Substitutions in a minibinder against Dictyostelium PTEN

The starting design is an 80-residue minibinder that rests two helices and their connecting loop against its target, the phosphatase tensin-type domain of the lipid and protein phosphatase PTEN from Dictyostelium discoideum. All structures and outcomes here come from computation and comparison of models, not from measurement.

Target sequence: RRYQKNGYDLDLAYITDNIVAMGFPSEKVEGVFRNPMKDVQRFLDQYHKDHFKVYNLCSERVYDHSKFYGRVGYYPFDDHNAPQFEMIDAFCRDVDAWMKEDSKNIAVIHCKAGKGRTGLMICCWLMYCGMWKNTEDSLRFYAALRTYNQKGVTIPSQIRYVGYFGRSIRES

Starting binder sequence: LEGLTPEERRKEIGRRYLAIGKEKAEAALAKAKTEEKRKNILLVASLFTNYITFSANNPRSSFNPIQLDAALEKFVENIQ

The binder's second helix lays Leu47, Tyr51 and Phe54 across a largely nonpolar patch around target Met131, Trp132 and Phe141. The loop that follows hydrogen bonds to target Asp17, and the third helix forms salt bridges with target Arg1 and Lys5. Each candidate is made from, and compared with, the best design so far, called the baseline.

Q: Binder Phe54, in the second helix, lies against target Cys129, Gly130 and Met131. If we changed phenylalanine 54 to asparagine, would binding suffer?

A: Yes, predicted binding suffers greatly, and the binder can no longer be placed with confidence. A small polar amide probably cannot cover the surface that the ring covers.

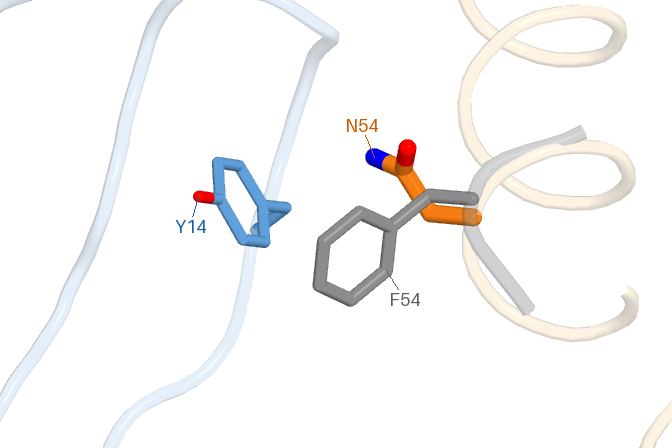
Phenylalanine 54 (gray) to asparagine (orange), with target Tyr14 (blue) and the old binder laid onto the new pose. Here and below, any dashes link polar atoms that lie close in one sampled model; a bond that most other predictions lack is treated as absent in the text.

Q: Binder Gly14, in the first helix, has no steady target contact, while Asn50, in the second, hydrogen bonds to the target's Met131 backbone and touches Trp132. Are glycine 14 to alanine and asparagine 50 to histidine together likely to hurt?

A: No, the predicted interaction stays about the same, and neither is kept. Histidine preserves both contacts and also leans on Met131. Elsewhere, bonds form to target Asn18 and Tyr14, but target Arg1 loses its links to binder Glu77 and Asn78 and sits near the like charge of Lys74. These shifts may cancel.

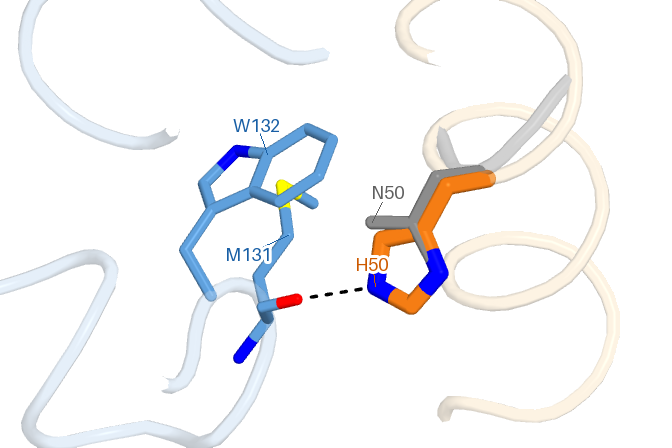
Asparagine 50 to histidine, with target Met131 and Trp132.

Q: Could changing asparagine 50 to valine, at that same contact with target Met131 and Trp132, weaken the interaction?

A: Yes, it is predicted to weaken it, and no reliable pose emerges. Valine's side chain cannot hydrogen bond to the Met131 backbone, a link this baseline may depend on.

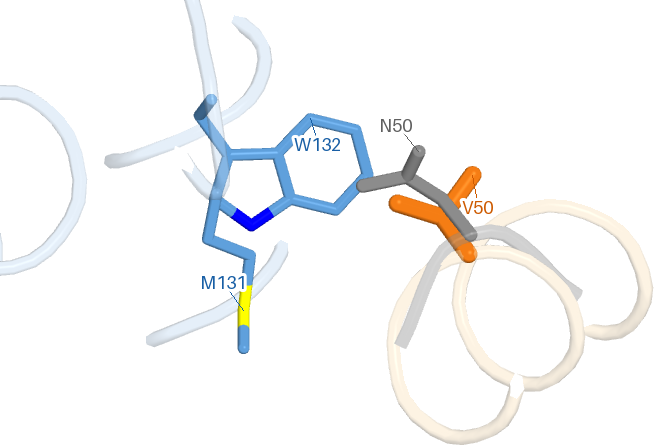
Asparagine 50 to valine, with target Met131 and Trp132.

Q: Binder Phe54 covers target residues Cys129 to Met131, and Ala70, in the third helix, grazes target Lys5. What happens with phenylalanine 54 to leucine plus alanine 70 to glutamine?

A: Predicted binding gets much weaker, and the binder's placement is uncertain. Both replacements of Phe54 would fit a need for a broad aromatic ring, although here the glutamine could share the blame.

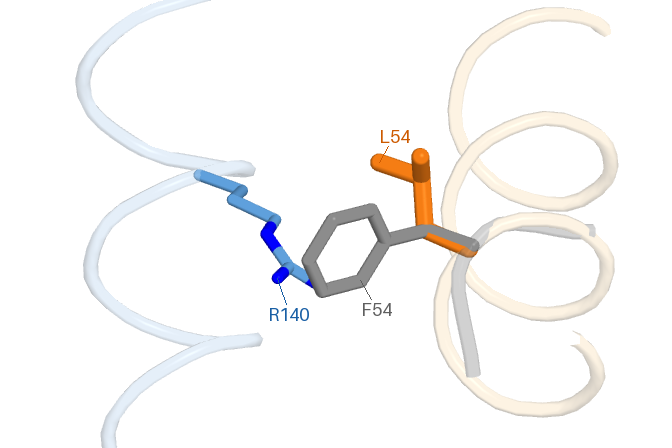
Phenylalanine 54 to leucine, with target Arg140 and the old binder laid onto the new pose.

Q: In the binder's loop, Ser61 hydrogen bonds to target Asp17. If we changed serine 61 to glycine, would binding suffer?

A: Yes, modelled binding suffers badly, with no dependable pose. Glycine removes the hydroxyl that meets the carboxylate, and its flexibility may also loosen the loop.

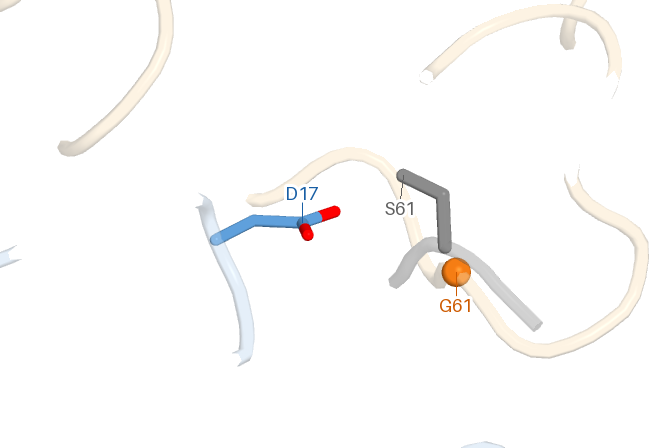
Serine 61 to glycine, with target Asp17.

Q: Binder Pro59, in the same loop, only brushes target Ser103. Is changing proline 59 to histidine likely to hurt?

A: Yes, it is expected to hurt. Histidine touches Ser103 just as lightly. Binder Ser62 trades its backbone bond to target Asp17 for one to Ser103, and binder Gln67 leaves target Tyr14 as Lys74 bonds to that residue's backbone. Proline's rigidity may help to shape the loop.

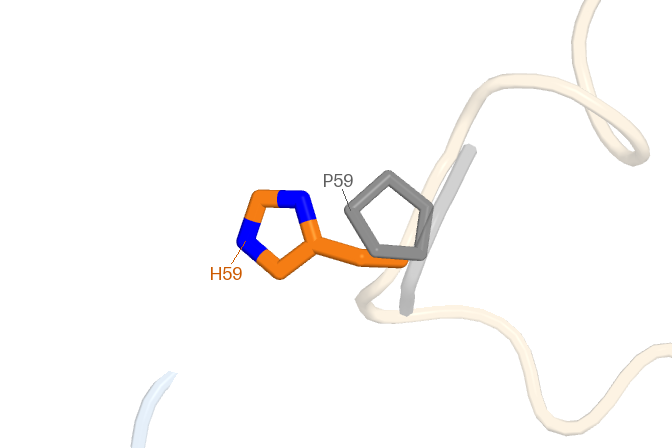
Proline 59 to histidine, with no target residue close enough to draw.

Q: Binder Phe63, also in the loop, hydrogen bonds to target Asp17 through its backbone. Could changing phenylalanine 63 to asparagine weaken the interaction?

A: Yes, the predicted weakening is large, and the model finds no convincing placement. The backbone contact does not explain this, since asparagine could offer it too. Perhaps a nonpolar side chain helps hold the loop in position.

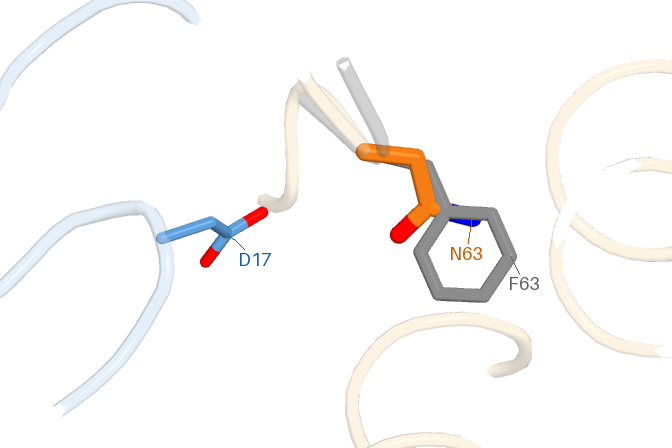
Phenylalanine 63 to asparagine, with target Asp17.

Q: The binder's loop residue Arg60 rests against target Lys100. What happens to binding if we change arginine 60 to asparagine?

A: It improves slightly in the prediction, and this candidate becomes the baseline. Asn60 still meets Lys100, adds contact with target Met99, and bonds through its backbone to target Asn18. A shorter, neutral side chain may sit more comfortably beside a positive lysine.

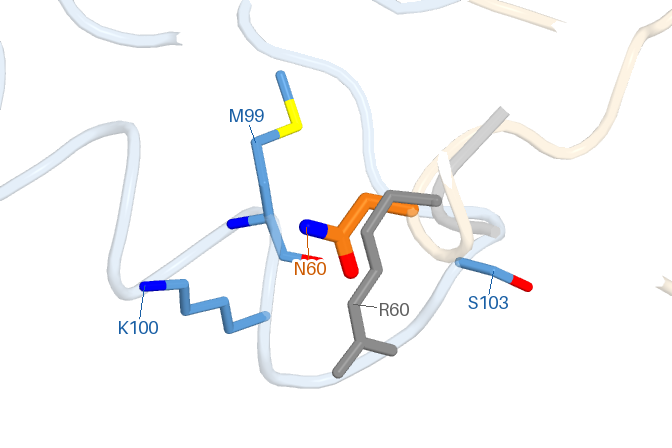
Arginine 60 to asparagine, with target Met99, Lys100 and Ser103.

Q: Return to binder Phe63 and its backbone bond to target Asp17. If we changed phenylalanine 63 to lysine on this new baseline, would binding suffer?

A: Yes, computed binding falls sharply, leaving no trustworthy pose. Lysine is long but ends in a charge, so this again suggests that the position prefers a nonpolar side chain.

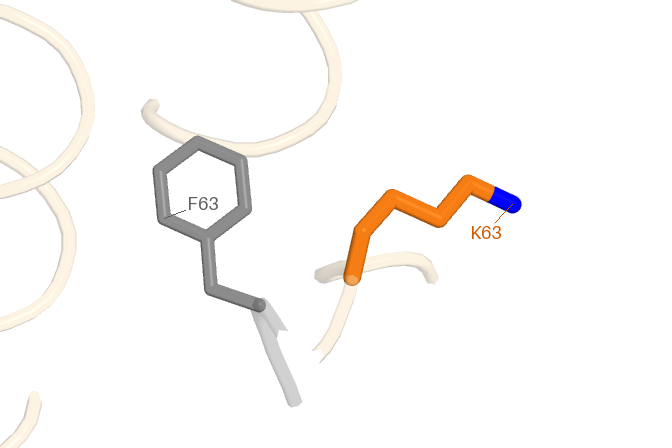
Phenylalanine 63 to lysine, with the old binder laid onto the new pose and no target residue close enough to draw.

Q: Binder Asn60 now touches target Met99 and Lys100 and bonds to Asn18. Would you expect changing asparagine 60 to valine to hurt?

A: Yes, it is predicted to hurt a great deal, and the pose becomes doubtful. Unlike arginine and asparagine, valine branches right beside the backbone and has no polar group, and either feature might disturb this loop.

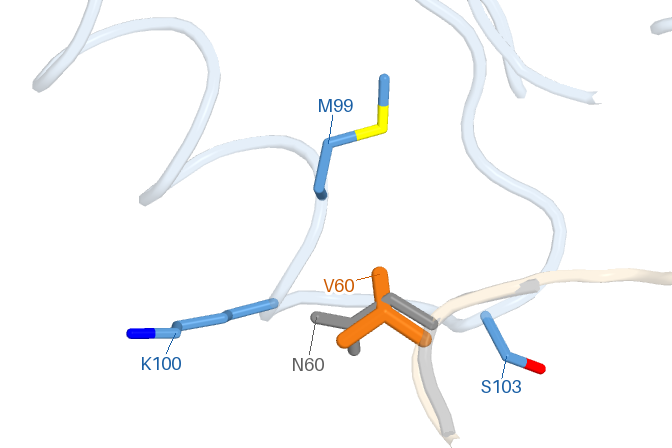
Asparagine 60 to valine, with target Met99, Lys100 and Ser103.

Q: Binder Asn50 meets target Met131 and Trp132, while Glu77, in the third helix, pairs with target Arg1. Could asparagine 50 to leucine together with glutamate 77 to glutamine weaken the interaction?

A: Yes, the modelled interaction is far weaker, with no secure placement. The pair gives up both a hydrogen-bonding side chain and the charge behind a salt bridge, and their costs cannot be separated.

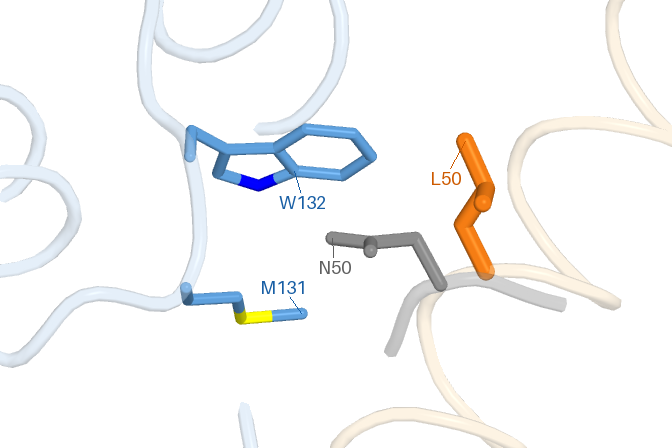
Asparagine 50 to leucine, with target Met131 and Trp132.

Q: Binder Gln67, in the third helix, sits against target Tyr14 and Asp17. What happens if we change glutamine 67 to phenylalanine?

A: Predicted binding gets weaker. The ring keeps those neighbours and reaches target His48, but binder Leu47 loses target Arg140 and binder Lys74 no longer rests on target Arg1. Extra bulk here may nudge the rest of the binder out of place.

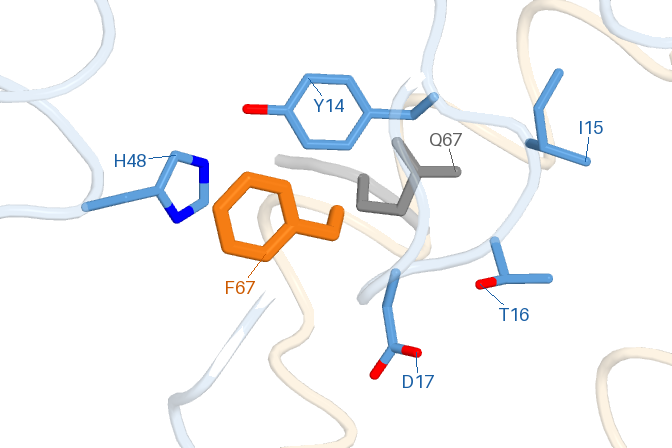
Glutamine 67 to phenylalanine, with target Tyr14, Ile15, Thr16, Asp17 and His48.

Q: Binder Asn50 bonds to the target's Met131 backbone, and Asn58, in the loop, just skims target Asn18. If we changed asparagine 50 to leucine and asparagine 58 to glutamine, would binding suffer?

A: Yes, severely in the prediction, and the pose is unresolved. Leucine 50 is the common suspect in two poor candidates, but neither tests it alone.

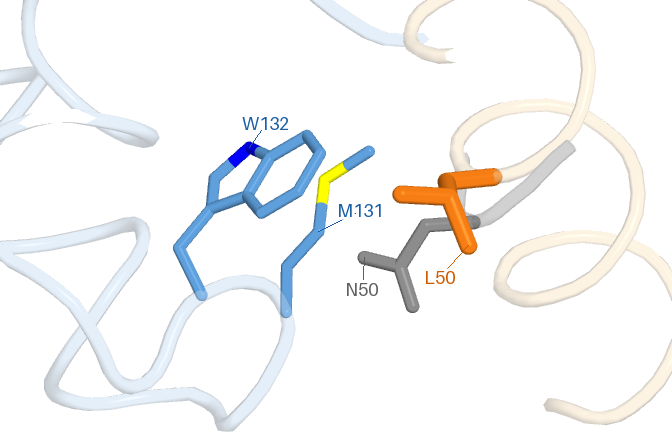
Asparagine 50 to leucine, beside target Met131 and Trp132.

Q: Binder Phe63 offers its backbone to target Asp17, and binder Gln67 touches target Tyr14 and Asp17. Are phenylalanine 63 to methionine and glutamine 67 to alanine together likely to hurt?

A: No, they are predicted to help greatly, and both join the baseline. Each position keeps its contacts, while binder Ile66 now settles against target Tyr3 and Tyr14. Methionine stays nonpolar, and the small, helix-friendly alanine may let the third helix fit more closely, though neither can be credited alone.

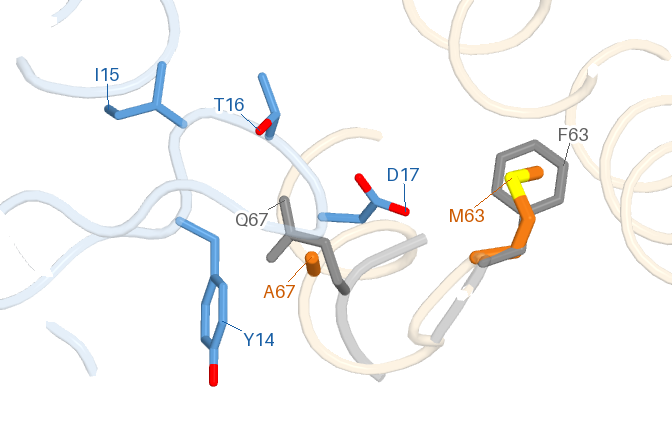
Glutamine 67 to alanine and phenylalanine 63 to methionine, with target Tyr14, Ile15, Thr16 and Asp17.

Q: Binder Asn50 still bonds to target Met131 and touches Trp132. Could changing asparagine 50 to valine weaken the interaction on this baseline?

A: Unlikely; predicted binding stays similar, and asparagine is retained. Valine touches Trp132 but loses the bond to Met131, and binder Ser62 loses its backbone bond to target Asp17. The same substitution was costly earlier, so a better fit elsewhere may now make these bonds dispensable.

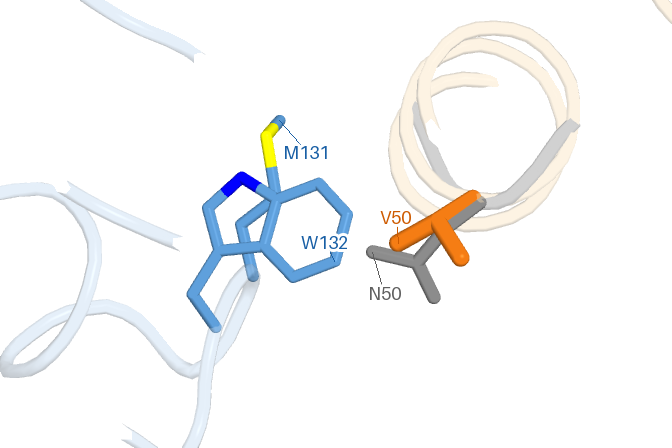
Asparagine 50 to valine, beside target Met131 and Trp132.

Q: Binder Val44, in the second helix, makes no consistent contact with the target. What happens if we change valine 44 to glutamine?

A: Predicted binding improves slightly, and the substitution is kept. Glutamine only grazes target Ala144 and Gln150, but binder Lys74 bonds to the target's Leu145 backbone, and binder Asn78 recovers its starting bond to the Ala144 backbone. The benefit may therefore be indirect.

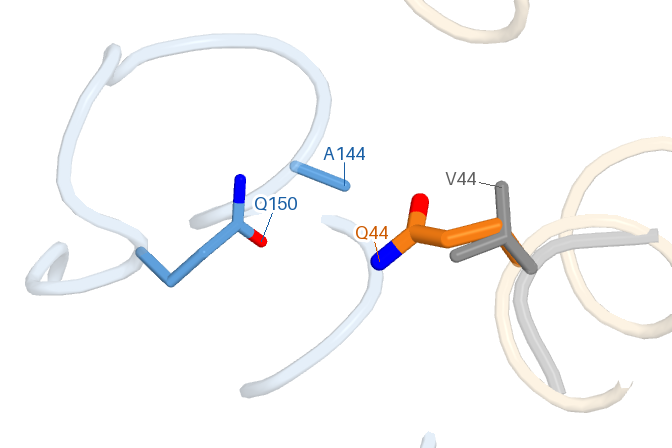
Valine 44 to glutamine, with target Ala144 and Gln150.

This last candidate is the best overall, with a confidently modelled interface and far better predicted binding than the start. It carries valine 44 to glutamine, arginine 60 to asparagine, phenylalanine 63 to methionine and glutamine 67 to alanine.

Final binder sequence: LEGLTPEERRKEIGRRYLAIGKEKAEAALAKAKTEEKRKNILLQASLFTNYITFSANNPNSSMNPIALDAALEKFVENIQ

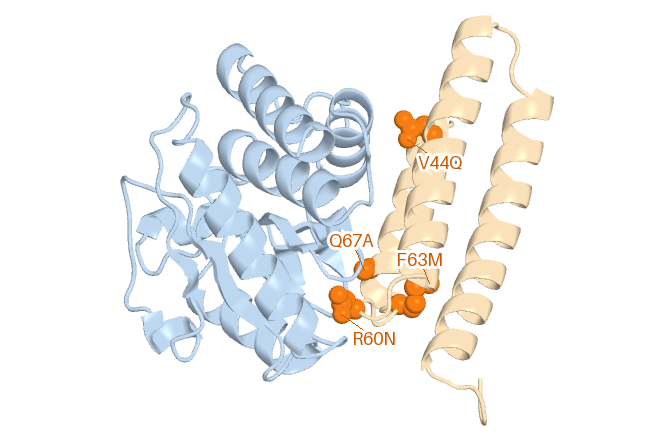
The final complex, with the target pale blue, the binder pale orange and side chains that differ from the start as orange spheres.

The predictions favor a binder that covers the target's Met131, Trp132 and Phe141 patch with large nonpolar or aromatic side chains, here Leu47, Tyr51 and Phe54, though only the last was varied. Binder position 50 suits a hydrogen-bonding residue such as asparagine or histidine, with valine tolerated only in the improved setting.

Around target Asp17, they favor a binder loop with proline at 59, asparagine at 60, serine at 61 and a sizeable nonpolar residue at 63. In the third helix, the favored arrangement has a small residue at 67, tested alongside Met63, with Ile66 against the target's tyrosines and Glu73 and Glu77 facing target Lys5 and Arg1. Glutamine at binder position 44 adds a little. The predictions argue against shrinking Phe54, putting valine at 60 or glycine at 61, making 63 polar or charged, and placing a bulky ring at 67.